The target is a MIP18 family-like domain-containing protein, possibly a single domain of it: MDVDSLPGLAGEIVAALKGITDPEIGGNIVDLGLIYDVTVDVGGRALVVMTTTSRGCPAAGFLQQAVQAAVEAVDGVNAAVVELTYIPHWTPDLIRSGVFPATVRH

The starting binder is a nanobody, numbered sequentially along its chain: QVQLVETGGGLVQAGGSLRLSCAASGNVFNILLMGWYRQAPGKQRELVAAINNKGKAAYADSVQGRFTISRDNAKNAVYLQMNSLTPEDTAVYFCNAVQRSEYDRGKYYNYWGQGTQVTVSS

Here is the predicted structure of the unmutated complex.
């Protein structure tokens, strides 16, 4: 999984996010392929790019908040921004692959 | 090796309140996140509220403003104050905790309680 291979603080953030269970289909949101990217700048400001299993998911807002709470709990993170996107759309092919799909287009 | 025990469920009239409690015991090292999920009959389990080790909380839209999650890090306990309850809040409520492995920074464990029933009558 590319996000599992991230070094340093970004990798620690990904590990923490594996503790969050998707409310719709179960399983952790990293292994489900819902985390598209994690970056951390020199000031400890984190950006997480994520999606949900379906556009218009009623749980999207609170899942985004839960991700932000988990990221902010990681030592060394001073601020977090969690961006929700549906580009690319999530598909079941992203489950268990660990492949980060941010550059994949159809 | 971590056990979570929920208490405080029960039957309550619509408009009423309940307070759920959950304590973690066993091989507690560093619990990053604690929270409450719920599952109504025939529905998927959903996240209701979560709180991190620094006190930052998240809530489902359906409970925002009515439920308050809080945490006592010294006791490894999490609480859910549920106010203005409606029949739609009827579910089994599960305590959840996420803990990092003491020995592998890339590994987190996810622990669940047995659940406590909350029933809201109209």
């Amino acid at each position: 999984m590319d996000v599992d291979s991230l070094p340093g603080l970004a990798g620690e953030i990904v590990a923490a996010l594996k503790g969050i269970t998707d409310p719709e289909i179960g399983g952790n949101i990293v292994d489900l392929g819902l985390i598209y990217d994690v970056t951390v700048d020199v000031g400890g400001r984190a950006l997480v790019v994520m999606t949900t299993t379906s556009r218009g998911c009623p749980a999207a807002g609170f899942l985004q908040q839960a991700v932000q709470a988990a990221v902010e709990a990681v030592d060394g993170v001073n601020a977090a921004v969690v961006e929700l996107t549906y580009i690319p759309h999530w598909t079941p092919d992203l489950i268990r692959s660990g492949v980060f799909p941010a550059t994949v287009r159809h | 090796q971590v056990q979570l025990v929920e208490t405080g469920g029960g039957l309550v009239q619509a408009g009423g309140s309940l307070r759920l409690s959950c304590a973690a015991s066993g091989n507690v090292f560093n619990i990053l996140l604690m929270g409450w999920y719920r599952q109504a009959p025939g529905k998927q389990r959903e996240l209701v509220a979560a709180i991190n080790n620094k006190g930052k909380a998240a809530y489902a839209d359906s409970v925002q403003g009515r439920f308050t999650i809080s945490r006592d890090n010294a006791k490894n306990a999490v609480y859910l104050q549920m106010n203005s309850l409606t029949p739609e809040d009827t579910a089994v409520y599960f305590c959840n905790a996420v803990q990092r492995s003491e020995y592998d920074r890339g590994k987190y464990y996810n622990y669940w309680g047995q659940g406590t029933q909350v029933t809201v009558s109209s």

All structures and binding effects described here are predicted by computation, and none has been measured.

## Trial 1: L32Y and N53T

With L32Y in CDR1 and N53T in CDR2, predicted binding is weaker than for the starting design, our first reference. L32 rests against target helix residue A73, which N53 only grazes. The variant cannot be placed reliably, so it is unclear whether the bulky ring or the branched threonine is responsible.

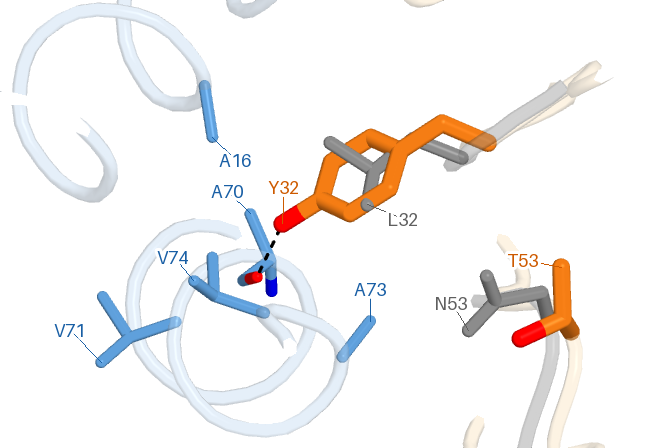
L32Y and N53T near target A16, A70 and A73, with old side chains in gray, new ones in orange and target residues in blue. Throughout, dashed lines are the polar contacts of just the one model drawn; the discussion ignores those that don't recur across predictions.

## Trial 2: K56Y

The CDR2 replacement K56Y scores below the reference. K56 lies along target E72 and forms a salt bridge with it. Tyrosine has no positive charge to offer that carboxylate, which may be why the model finds no convincing binding mode.

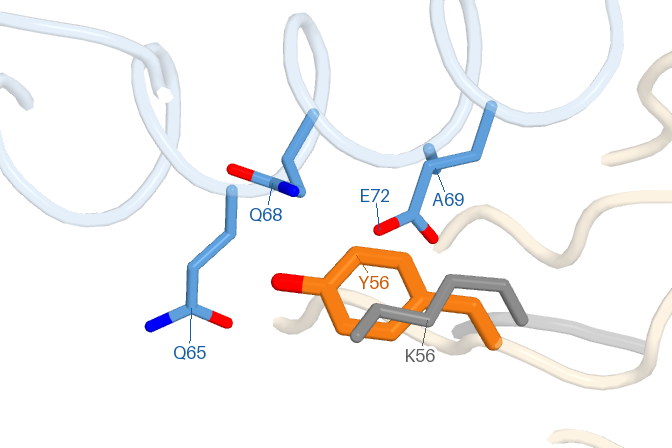
K56Y with target Q65, Q68, A69 and E72.

## Trial 3: N52Q

Computed binding goes down with N52Q, also in CDR2. N52 hydrogen-bonds to the backbone of target A69 and sits against A69 and A73. Glutamine keeps the amide but adds a methylene, probably too much reach so close to the helix. Its placement is uncertain.

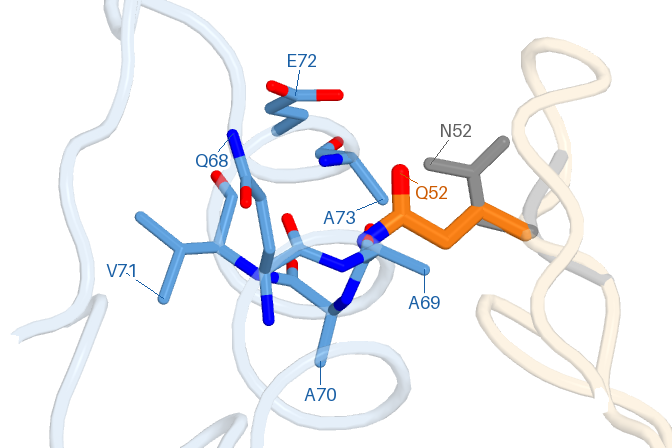
N52Q laid onto the earlier design's pose, near target A69 and A73.

## Trial 4: L33F and V98S

Combining L33F in CDR1 with V98S in CDR3 is disfavored by the calculation. L33 brushes target I20, while V98 covers target G19. Phenylalanine might crowd the first site, or serine might be too polar for the second, but no dependable complex emerges to settle it.

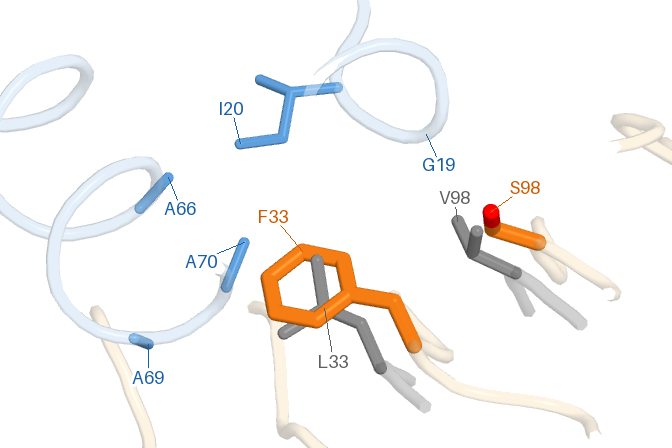
L33F and V98S near target G19, I20, A66 and A69.

## Trial 5: R105Y

Predicted binding is weaker for R105Y in CDR3. R105 leans on target helix residue E12 and makes a salt bridge to it. The variant has no well-defined pose, and losing this charge pair is the likely reason, much as at position 56.

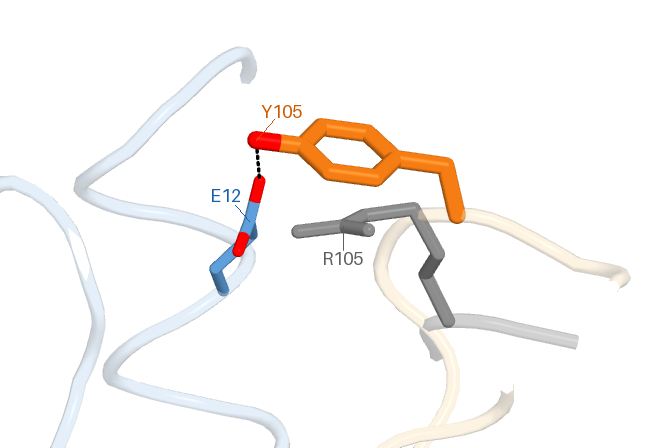
R105Y beside target E12.

## Trial 6: Y59R and R105K

Y59R in CDR2 together with R105K scores below the reference. Y59 only skims target F62 and Q65. Lysine preserves the charge facing target E12, yet the docking is again unreliable. Arginine's longer reach and broad guanidinium group may matter, although Y59R clouds that inference.

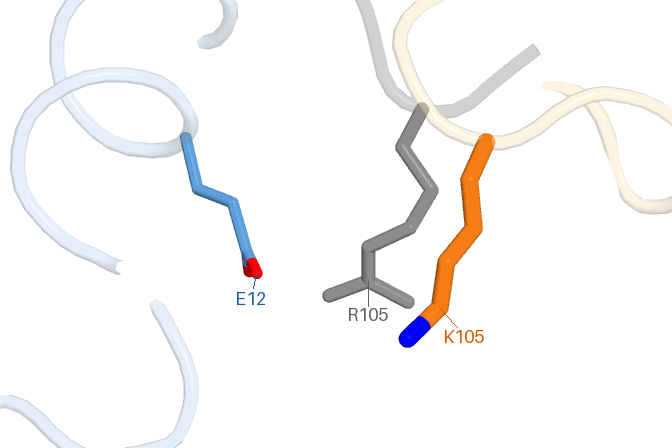
R105K laid onto the earlier design's pose, beside target E12.

## Trial 7: Y108A and N110P

With two CDR3 replacements, Y108A and N110P, computed binding goes up sharply, and this design becomes the reference. Y108 lies across target A15 and A16, whereas A108 meets only A15. N110 hydrogen-bonds to the backbone of target G19, which P110 just grazes. Meanwhile, binder N53 settles against target A73 and gains a hydrogen bond to its backbone.

Both replaced positions give up contacts, so local interactions do not explain the gain. A smaller side chain and a stiffer loop may let the nanobody seat better, but neither replacement can be credited separately.

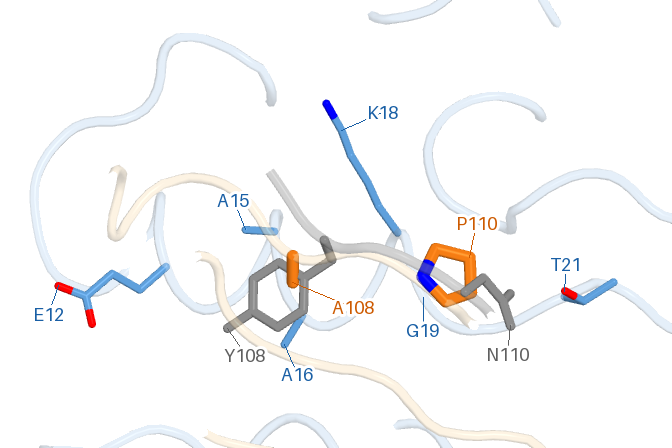
Y108A and N110P near target A15, A16 and G19.

## Trial 8: A58D and G106L

A58D in CDR2 plus G106L in CDR3 scores far below the reference. A58 fits against target Q65, and G106 lightly touches target G11 and A15. No trustworthy pose results. A carboxylate pressed against the helix near target F62 could be costly, though the leucine may also contribute.

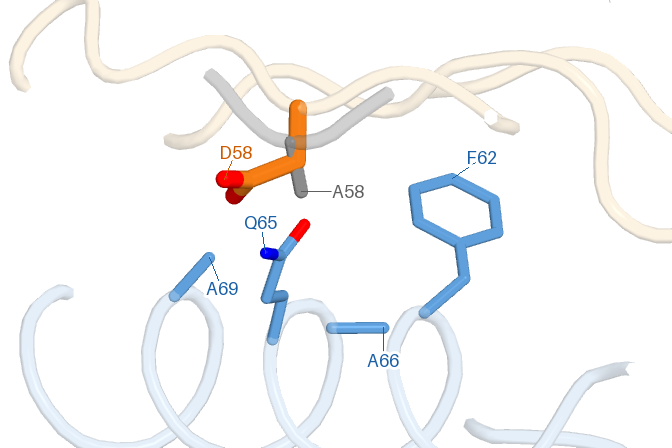
A58D with target F62, Q65, A66 and A69.

## Trial 9: N96K and G106S

Predicted binding is much weaker with N96K and G106S, both in CDR3. N96 has only marginal contact with target G19, as G106 does with G11 and A15, and the variant's position is unresolved. Such slight contacts do not explain the drop, though a long, charged lysine may be hard to accommodate at 96.

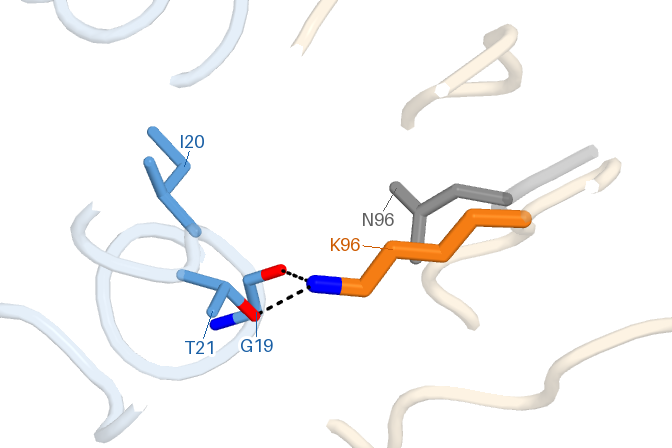
N96K near target G19, I20 and T21.

## Trial 10: L32Q and K56R

The pair L32Q and K56R scores about level with the reference, which stays in place. L32 now touches both target A16 and A73, and Q32 keeps only A73. R56 preserves the salt bridge to target E72 and also reaches A69. Either positive side chain seems to serve at 56, although a small gain and loss could be cancelling.

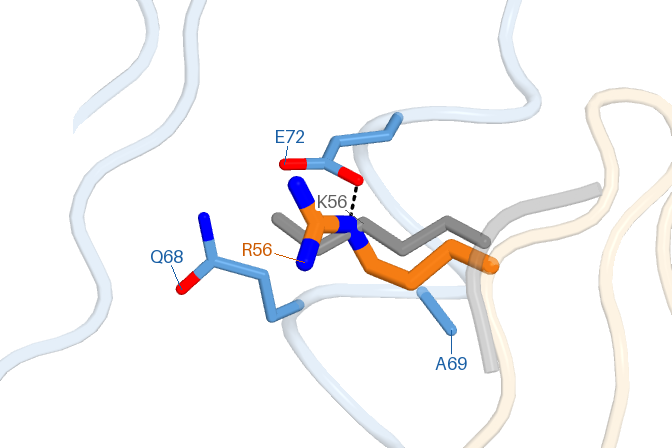
K56R with target Q68, A69 and E72.

## Trial 11: L32Y and Y59R

Computed binding is essentially unchanged by L32Y with Y59R, so neither is kept. Y32 retains leucine's contacts with target A16 and A73 and adds a hydrogen bond to the A16 backbone. R59 bonds to target Q65 through its own backbone, and binder K54 gains contact with A73.

Against that, binder N53 loses its hold on A73, and K56 no longer lies as closely along E72. The new interactions appear to be paid for with old ones. Both replacements belonged to disfavored pairs earlier, so their effect may depend on context.

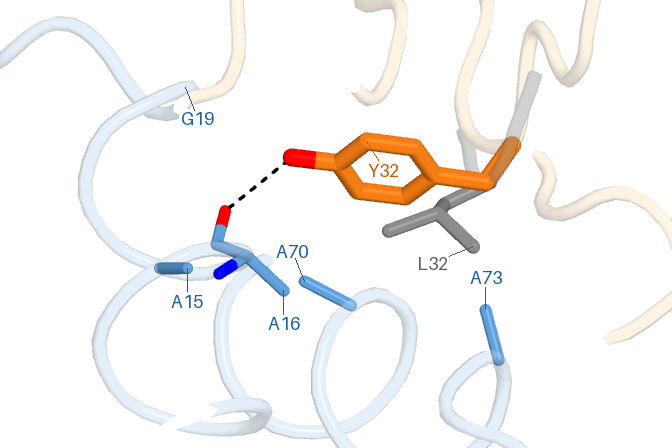
L32Y near target A16, G19 and A73.

## Trial 12: G106Y

G106Y is favored by the calculation and becomes the new reference. Where glycine hardly reaches the target, tyrosine lies against target P7, G8 and G11 and hydrogen-bonds to the G8 backbone. Binder R105 also picks up G8, while A60 loses contact with target F62.

Glycines leave the target's backbone exposed, which plausibly suits a flat ring carrying a hydroxyl. Leucine and serine, tried here alongside other replacements, each lack that combination.

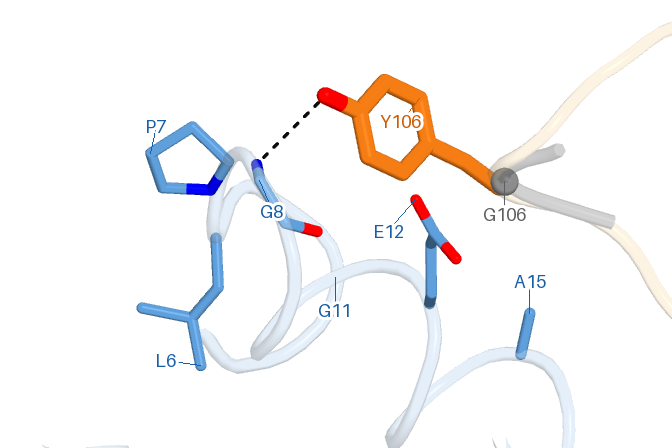
G106Y with target P7, G8, G11 and A15.

## Trial 13: L32V and Y59H

With L32V and Y59H, computed binding goes down steeply. L32 spans target A16 and A73, and the shorter valine may fail to fill a space that glutamine and tyrosine can reach into. Histidine replaces a residue only lightly engaged with target F62 and Q65. Without a credible pose, the two effects cannot be separated.

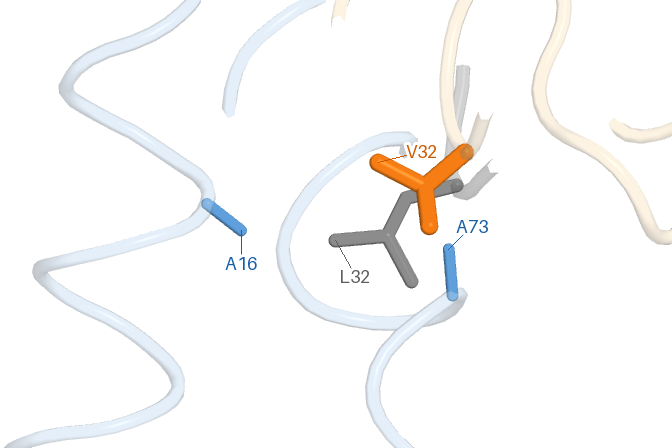
L32V between target A16 and A73.

## Trial 14: K56E and Y59P

The calculation strongly disfavors K56E with Y59P, and it cannot settle on a binding mode. Glutamate would turn the salt bridge with target E72 into a repulsion, consistent with tyrosine faring poorly at 56 and arginine being tolerated. Proline at 59 could also distort the binder's strand.

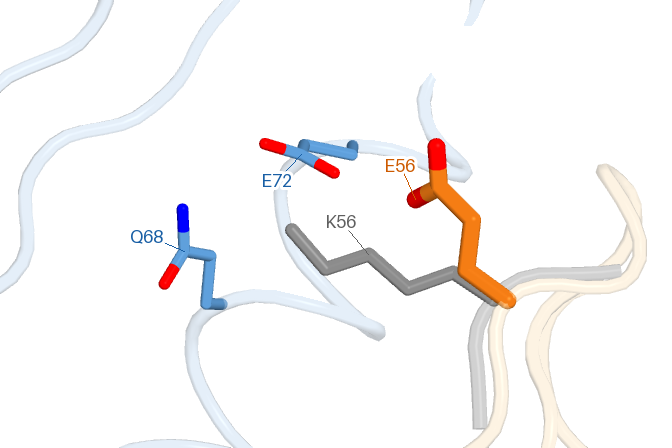
K56E laid onto the earlier design's pose, near target Q68 and E72.

## Trial 15: Y59D

Y59D alone scores below the reference. Aspartate keeps a faint contact with target F62 but loses the one with Q65. Binder A60 regains F62, while framework Q44 loses its hydrogen bond to the backbone of target E24. That distant change suggests a small shift of the whole nanobody, so a peripheral residue can still matter.

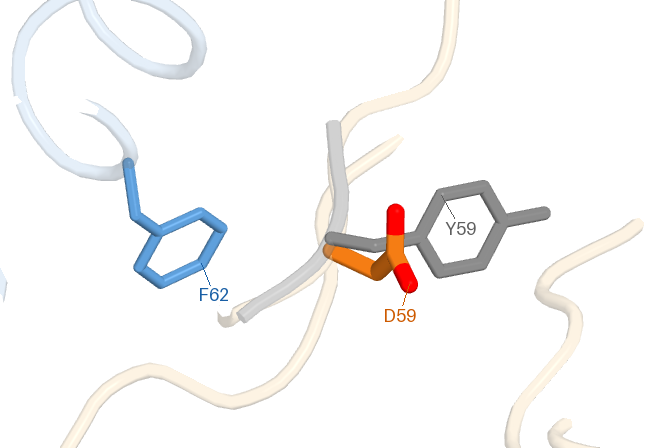
Y59D beside target F62.

## Trial 16: A108P

Predicted binding is far weaker with A108P. A108 sits against target A15, and the proline variant has no reliable placement. Proline removes a backbone NH and restricts the backbone angles, so it may force CDR3 out of the shape that fits this helix.

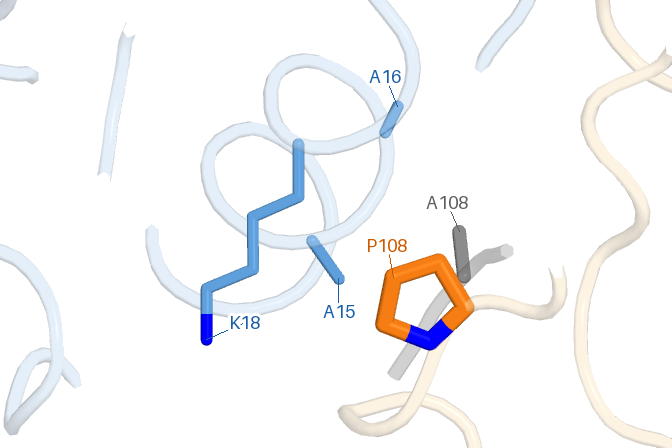
A108P near target A15, A16 and K18.

## Trial 17: Y106G and A108H

Y106G with A108H scores far below the reference and leaves the pose in doubt. Restoring glycine removes the ring that covers target P7, G8 and G11. However, the trial 7 design docks with G106 and differs from this variant only at 108, which implicates histidine too. Its ring may be too bulky beside target A15, as the original tyrosine may have been.

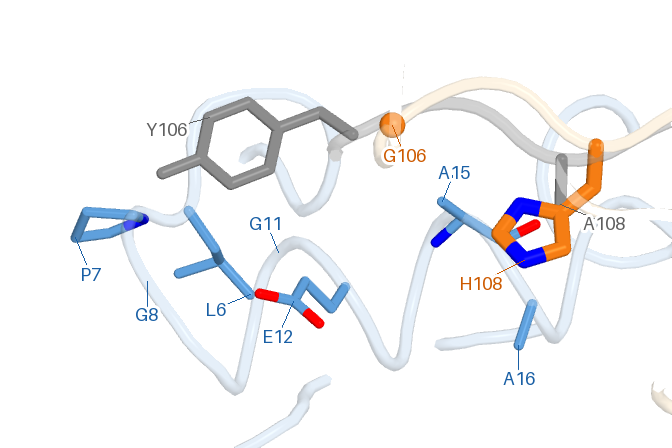
Y106G and A108H near target P7, G8, G11, A15 and A16.

## Trial 18: V98A and K107Q

Computed binding goes up with V98A and K107Q in CDR3, and both are carried forward. A98 covers target G19 as valine does. K107 brushes target A15, and Q107 brushes K18 as well. Framework L47 gains target P23 and L63, and the backbone of binder Y106 hydrogen-bonds to K18. Binder L33 loses target A69, and A108 loses A15.

A smaller, still nonpolar residue at 98 may allow a closer approach, and removing the charge at 107 may ease repulsion from target K18. The trial does not distinguish these effects.

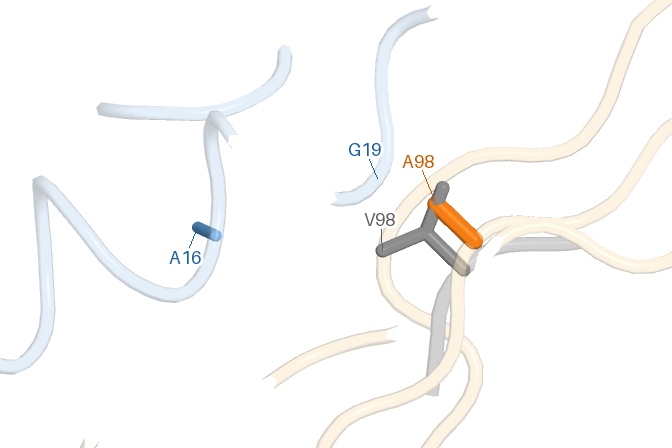
V98A near target A16 and G19.

## What the predictions favor

The best design overall comes from trial 18 and carries V98A, G106Y, K107Q, Y108A and N110P. Its modelled interface is confident, and its predicted binding is far stronger than the starting design's.

Final sequence: QVQLVETGGGLVQAGGSLRLSCAASGNVFNILLMGWYRQAPGKQRELVAAINNKGKAAYADSVQGRFTISRDNAKNAVYLQMNSLTPEDTAVYFCNAAQRSEYDRYQAYPYWGQGTQVTVSS

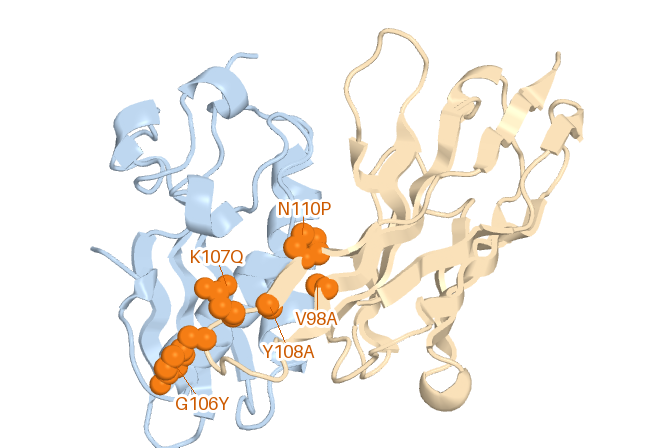
The final complex, with the target in pale blue, the binder in pale orange and side chains that differ from the start as orange spheres.

The predictions favor positive side chains opposite two target glutamates: lysine or arginine at binder position 56 for E72, and arginine at 105 for E12. Much of the remaining surface is alanine, glycine and accessible backbone. Binder N52, N53 and K54 hydrogen-bond to the backbone of target A69, A73 and E72 respectively, while L32 spans target A16 and A73. Tyrosine at 106, the one replacement favored on its own, covers target P7, G8 and G11.

The framework contributes too. Binder L47 supplies a hydrophobic side chain for target P23, F62 and L63, and Y37, Q44 and W112 engage the target loop at T21 and E24, although none of these was varied.

Around target A15 to G19, the calculation favors compact CDR3 residues, with alanine at 98 and 108, proline at 110 and a neutral glutamine at 107, all introduced in pairs. It disfavors losing the positive charge at 56 or 105, lengthening N52, placing aspartate at 59, and putting proline or histidine at 108. Aspartate at 58, lysine at 96 and valine at 32 also warrant caution, though each appears only alongside another replacement.